Student: What are we starting from, and how does it sit?

The target, hydrogenase maturation factor HypA: MHEITLCQRALELIEQQASAYGAKRVTAVWIKIGAFSCVETSALSFCFDLVCRGTIAEGCKLHLEEQEAECWCEHCQQYVTLLTHRVRRCPQCHSDTLRIVADDGLQIRRIEIDETED

The starting nanobody, numbered sequentially along its chain: QVQLQESGGGLVQAGGSLRLSCAASERISSFFLSGWFRQAPGREREFLAQITRRRGGAYYAESVKDRTTISRDNAKNTVYLEMNNLNADDTGIYFCAAKSSKTIDLDNPFEYWGQGTQVTVSS

Tutor: Its CDR3 runs along a target strand, with K102, I104 and L106 making backbone hydrogen bonds to HypA's I113, I111 and R109. The binder's F32, L33, T52 and I104 gather around target Y21, at the end of a helix. All structures and binding outcomes here are computed, and none is measured.

Student: What do the replacements F32W, T52Q and I104L do? All three old residues touch target Y21, and F32 and I104 also meet target I113.

Tutor: This candidate is predicted to bind more weakly and has no reliable pose. The cluster around target Y21 may be sensitive to shape, but no single replacement can be blamed.

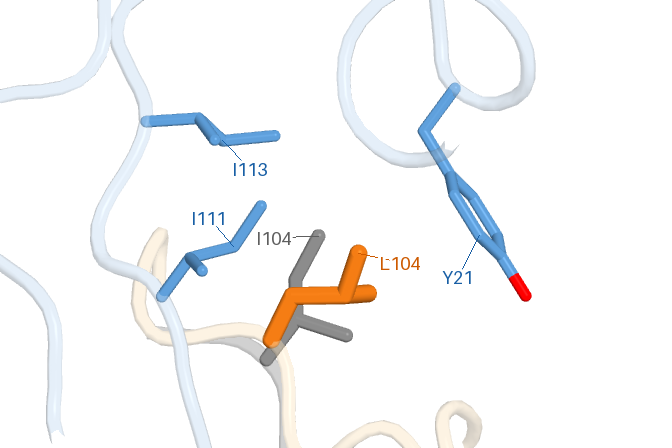
I104L beside target Y21, I111 and I113, with the old side chain gray, the new one orange and target residues blue. These views use one predicted model apiece and draw its polar contacts as dashes; the text follows the consensus of the predictions, so the two can differ.

Student: And F32W with R53T and L106T? R53 forms a salt bridge with target E115, and L106 rests against target Q17, I108 and R109.

Tutor: It underperforms in silico, and its placement is uncertain. Threonine can supply neither arginine's charge nor leucine's nonpolar reach, which may matter.

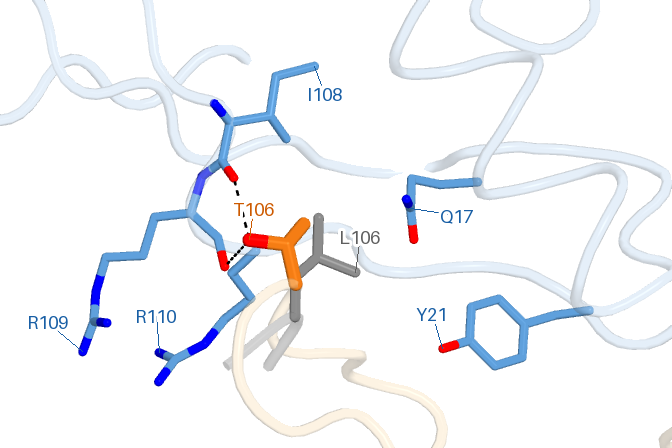
L106T with target Q17, I108 and R109.

Student: What about F32V, R54M and D105Q? Besides changing F32, they replace an arginine near the like-charged target K24 and an aspartate paired with target R110.

Tutor: Together they are expected to hurt. No dependable pose emerges, so any relief of repulsion cannot be separated from lost packing or pairing.

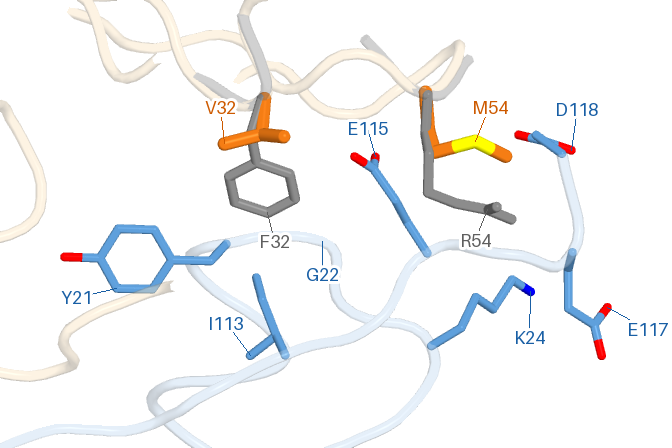
R54M and F32V, laid onto the parent's pose, near target Y21, K24 and I113.

Student: Suppose R54, beside target K24, is replaced through R54Y, along with T103D, where threonine lies against target W30 and R110?

Tutor: The modelled interaction gets weaker, with no settled binding mode. Aspartate may be a poor neighbour for the tryptophan ring.

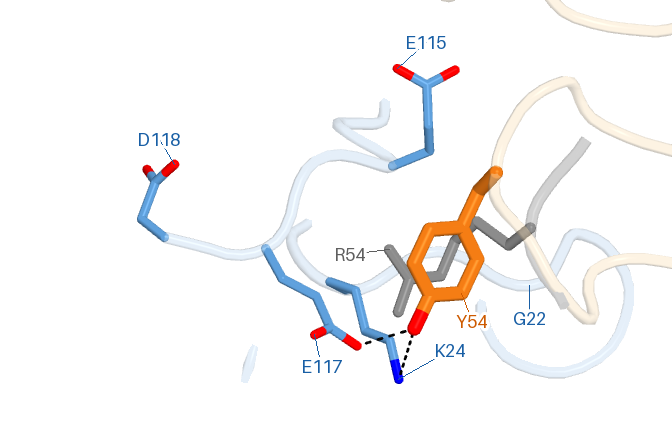
R54Y near target G22, K24 and E115.

Student: How about R54A and K102L? R54 still faces target K24, while K102 contacts target I113 and forms a salt bridge with target D114.

Tutor: This candidate is predicted to bind far more tightly and becomes the parent sequence. A54 has no steady contact, and L102 keeps the backbone bond and packing with target I113. The salt bridges to target D114 and R110 disappear. Less repulsion and a nonpolar partner for the isoleucine plausibly outweigh them, though the credit cannot be divided.

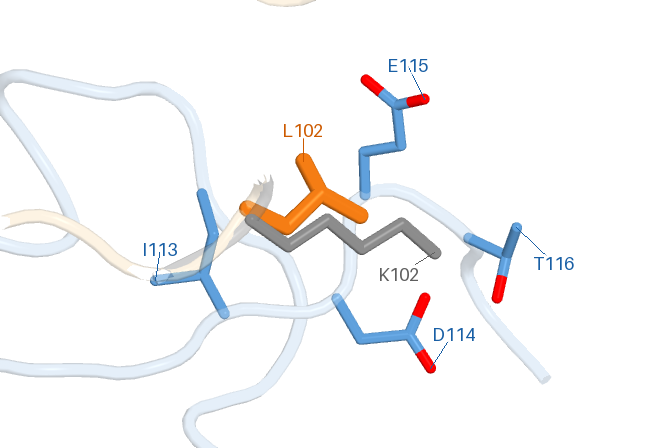
K102L with target I113, D114 and E115.

Student: What follows from F32Y, L33I and L106Q? F32 and L33 touch target Y21, and L106 meets target Q17, I108 and R109.

Tutor: They are predicted to weaken binding greatly, leaving no trustworthy pose. Glutamine may be too polar beside target I108, or the CDR1 packing may suffer.

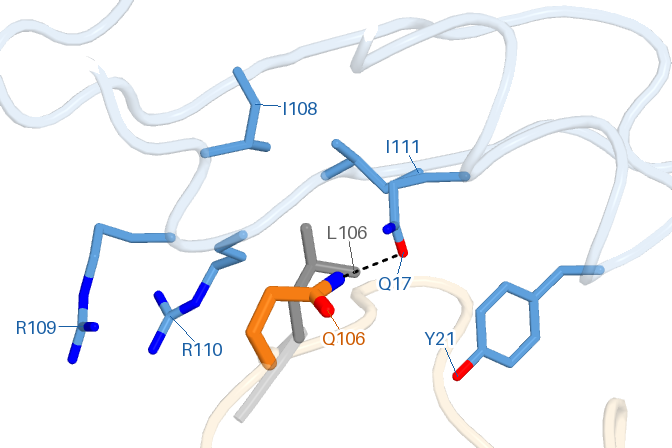
L106Q with target Q17, I108 and R109.

Student: And T103K with D105W? T103 sits against target W30 and R110, while D105 now only grazes target R109 and R110.

Tutor: The modelled interaction gets much weaker, and the docking is unresolved. Adding a positive charge and removing a negative one beside those arginines is a plausible cause.

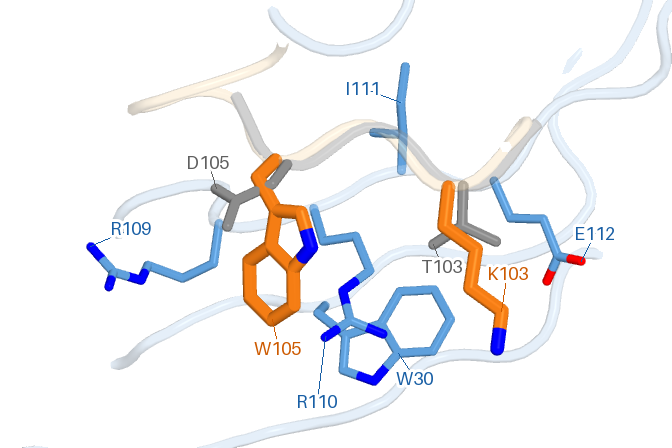
T103K and D105W near target W30, R109 and R110.

Student: What if that same T103K comes with I104L? I104 nestles among target Y21, I111 and I113.

Tutor: That candidate underperforms badly in silico, without a convincing pose. Leucine branches differently from isoleucine and may fit poorly, but the lysine could equally be responsible.

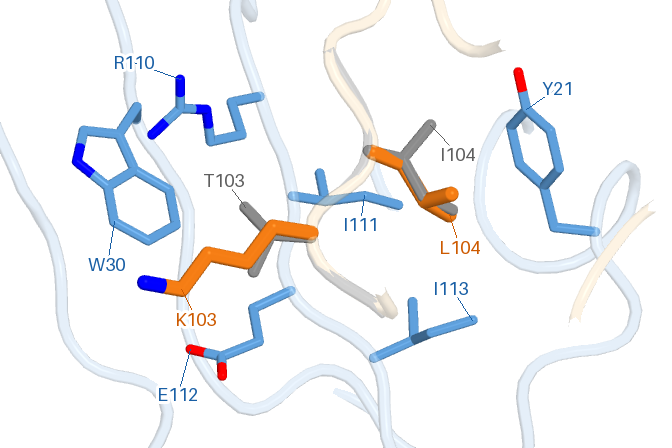
I104L and T103K with target Y21, W30, R110, I111 and I113.

Student: How do L102R, T103V and L106N fare? The old residues cover target I113, W30 and I108, respectively.

Tutor: They are expected to hurt a great deal. R102 gains a salt bridge to target E115, V103 adds contact with target E112, and N106 hydrogen-bonds to target Q17 and the I108 backbone. Binder D105 regains its salt bridge. Yet packing on target I113, I111 and I108 is reduced, suggesting that polar bonds do not repay the lost nonpolar contact.

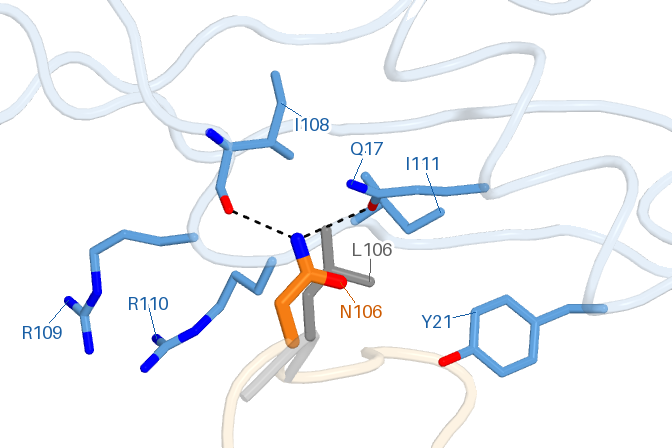
L106N with target Q17, I108 and R109.

Student: What about F32L, T52V and S100K? F32 touches target Y21, I113 and E115, T52 now just brushes target Y21, and S100 has no regular partner.

Tutor: This combination is predicted to strengthen binding, so it is the new parent sequence. V52 packs against target Y21, L32 retains only target I113, and K100 stays unengaged. Binder R53 stops packing on target E115. Valine, shaped like threonine but without the hydroxyl, may suit the aromatic ring better, although its effect is not isolated.

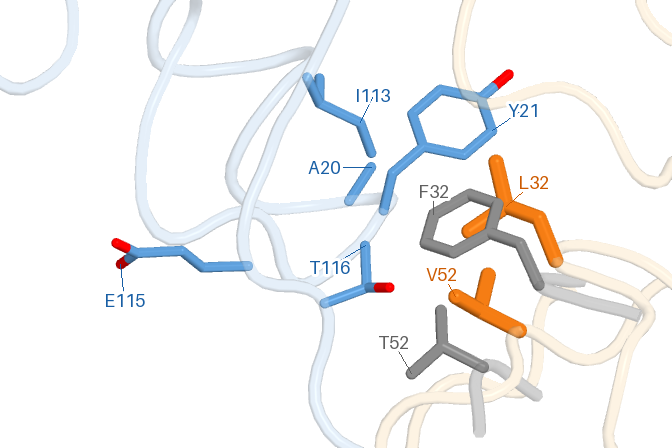
F32L and T52V with target A20, Y21 and I113.

Student: And L32I, R53M and T103N? In this parent, the old residues touch target I113, D118 and the W30 and R110 pair, respectively.

Tutor: Predicted binding is much weaker, and the model cannot place the nanobody with confidence. Altered branching, a lost charge near the target's acidic tail, or poorer packing could each contribute.

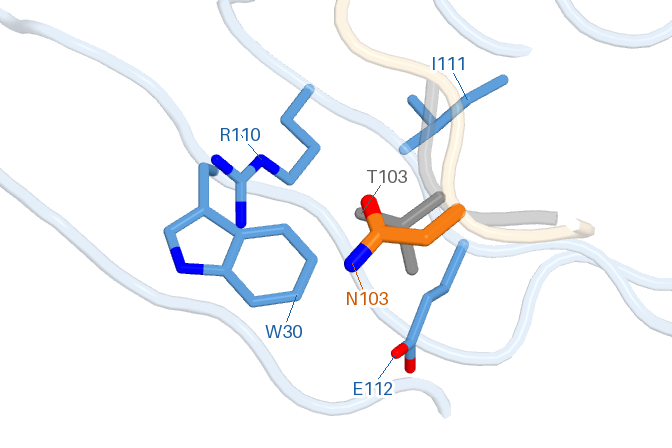
T103N with target W30 and R110.

Student: What of S30D, G57L and F110Y? None of those binder residues has a steady target contact.

Tutor: The candidate outperforms in silico and takes over as the parent sequence. The new side chains make no steady contact either, but binder A54 now meets target G22, and binder Y59 hydrogen-bonds to the target A20 backbone. A shift in CDR2 might be involved, though direct contacts do not explain the gain.

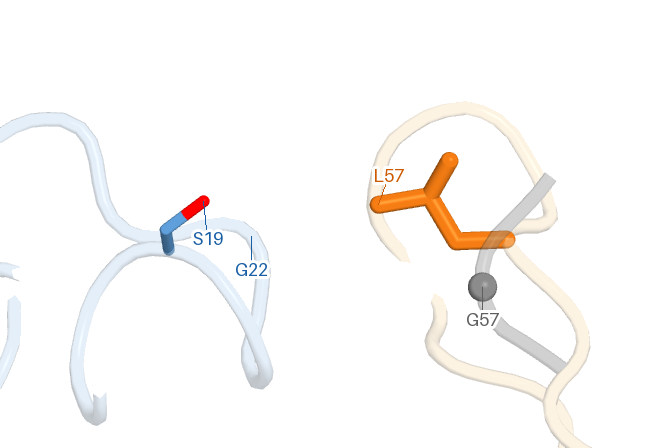
G57L near target S19 and G22.

Student: How does L32Y with V52A do? L32 leans on target I113, and V52 on target Y21.

Tutor: It is predicted to bind far more weakly. Y32 touches target Y21, I113 and E115 and hydrogen-bonds to the Y21 backbone, while binder A54 reaches target E115. However, A52 only skims target Y21 and G22, and binder Y59 loses its hydrogen bond. The larger ring and smaller alanine may together unseat CDR2.

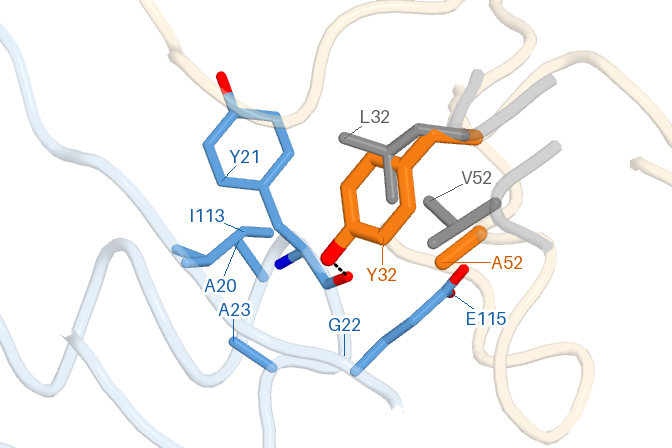
L32Y and V52A with target A20, Y21, G22 and I113.

Student: What about the binder replacements D105S, D107Y and P109L? D105 grazes the target arginines, D107 forms a salt bridge with target R109, and P109 lightly touches target Y21.

Tutor: The modelled interaction gets far weaker, with no credible pose. Removing both acids from a basic patch could explain it, as could losing proline's constraint on the loop.

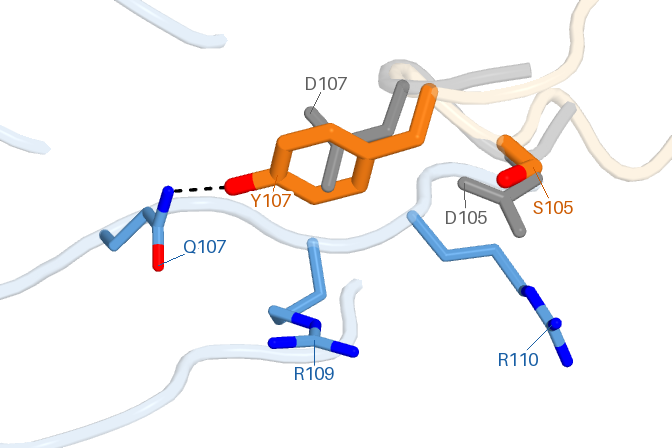
D107Y and D105S near target Q107, R109 and R110.

Student: And L32I, R53A and T103D? L32 contacts target I113, R53 pairs with target E115, and T103 lies on target W30 and R110.

Tutor: These are expected to hurt severely. D103 forms a salt bridge with target R110 but leaves W30, I32 moves to target T116, and A53 has no lasting contact. Binder Y59 loses its hydrogen bond too. The new charge pair apparently cannot cover those losses.

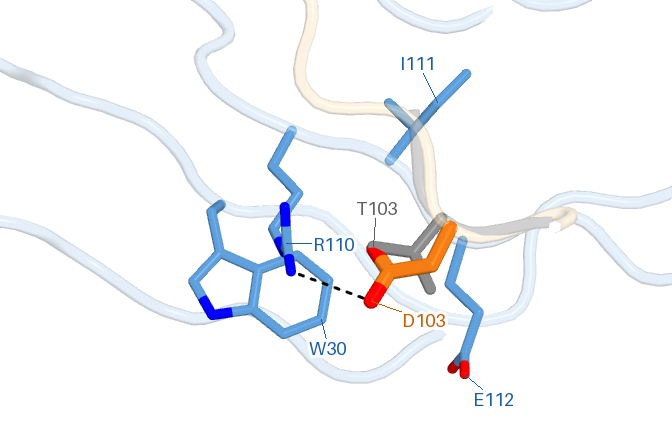
T103D with target W30 and R110.

Student: What happens with V52I, R55N and I104R? V52 touches target Y21, R55 sits near the like-charged target K24, and I104 lies among target Y21, I111 and I113.

Tutor: The candidate falls far short of its parent in silico, and no pose is well supported. A charge in that nonpolar cluster is a likely cost, masking any benefit from reduced repulsion.

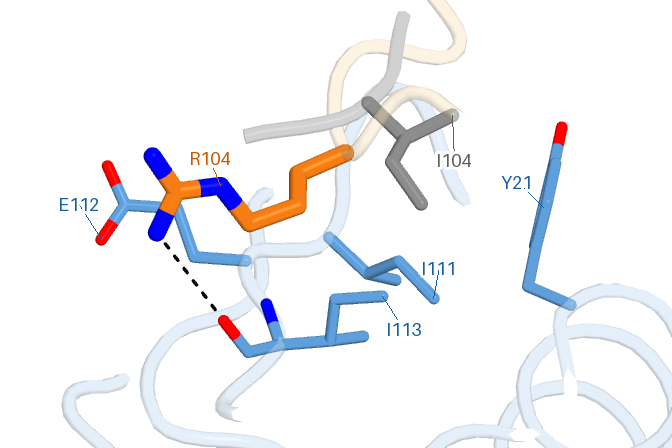
I104R with target Y21, I111 and I113.

Student: What if V52L, T103M and I104M go in, at the positions facing target Y21, W30 and the I111 and I113 pair?

Tutor: They are predicted to weaken binding sharply, and the arrangement is uncertain. All three new residues are nonpolar, so shape may matter too. Each old one branches next to the backbone, a feature that favors strand geometry, and no new one does.

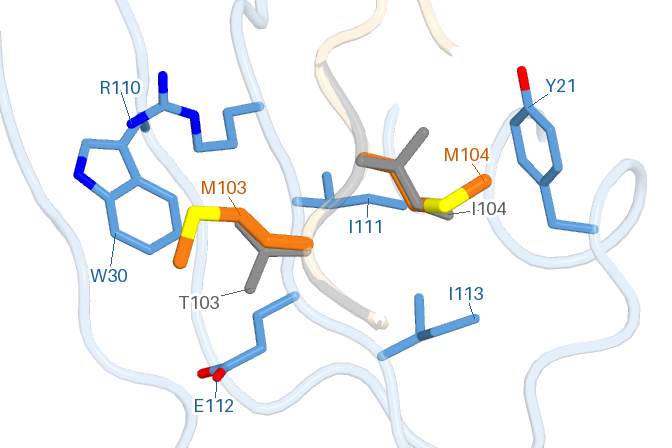
I104M and T103M with target Y21, W30, I111 and I113.

Student: And L32Y, L102G and T103R? Both leucines touch target I113, and T103 meets target W30 and R110.

Tutor: The modelled interaction gets much weaker. Y32 keeps target I113 and bonds to the target Y21 backbone, while G102 retains only its backbone bond. R103 pairs with target E112 but sits near positive R110, and binder D105 recovers its salt bridge. Contacts with target G22, A20 and I111 are lost or reduced, so diminished packing again seems the likely cost.

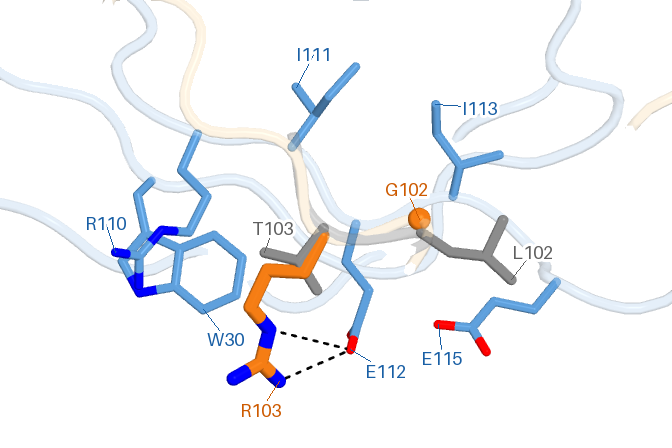
T103R and L102G with target W30, R110, E112 and I113.

Student: Which design comes out best overall?

Tutor: The one carrying S30D, F32L, T52V, R54A, G57L, S100K, K102L and F110Y. It has a confidently modelled interface and is predicted to bind far more tightly than the start.

Its sequence: QVQLQESGGGLVQAGGSLRLSCAASERISDFLLSGWFRQAPGREREFLAQIVRARGLAYYAESVKDRTTISRDNAKNTVYLEMNNLNADDTGIYFCAAKKSLTIDLDNPYEYWGQGTQVTVSS

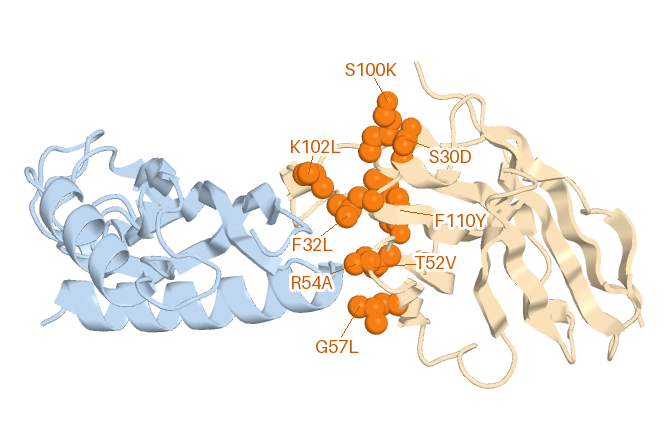
The whole final complex, with the target pale blue, the binder pale orange and the changed side chains as orange spheres.

Student: So what does this target want from a binder?

Tutor: The predictions favor a CDR3 paired by its backbone with target R109, I111 and I113, and backed by well-fitted nonpolar side chains. On the binder, that means leucine at 102 and 106, isoleucine at 104, and compact threonine at 103 against target W30. L32 covers target I113, while L33 and V52 flank target Y21. Small, neutral A54 suits the spot near target G22 and K24, and Y59 bonds to the target A20 backbone. Binder R53 and D107 supply opposite charges for target E115 and R109.

They disfavor trading nonpolar packing for extra polar bonds, putting large rings at binder position 32, stripping the CDR3 acids, and changing T103 or I104. Since replacements always come in groups, these preferences remain inferences about individual positions.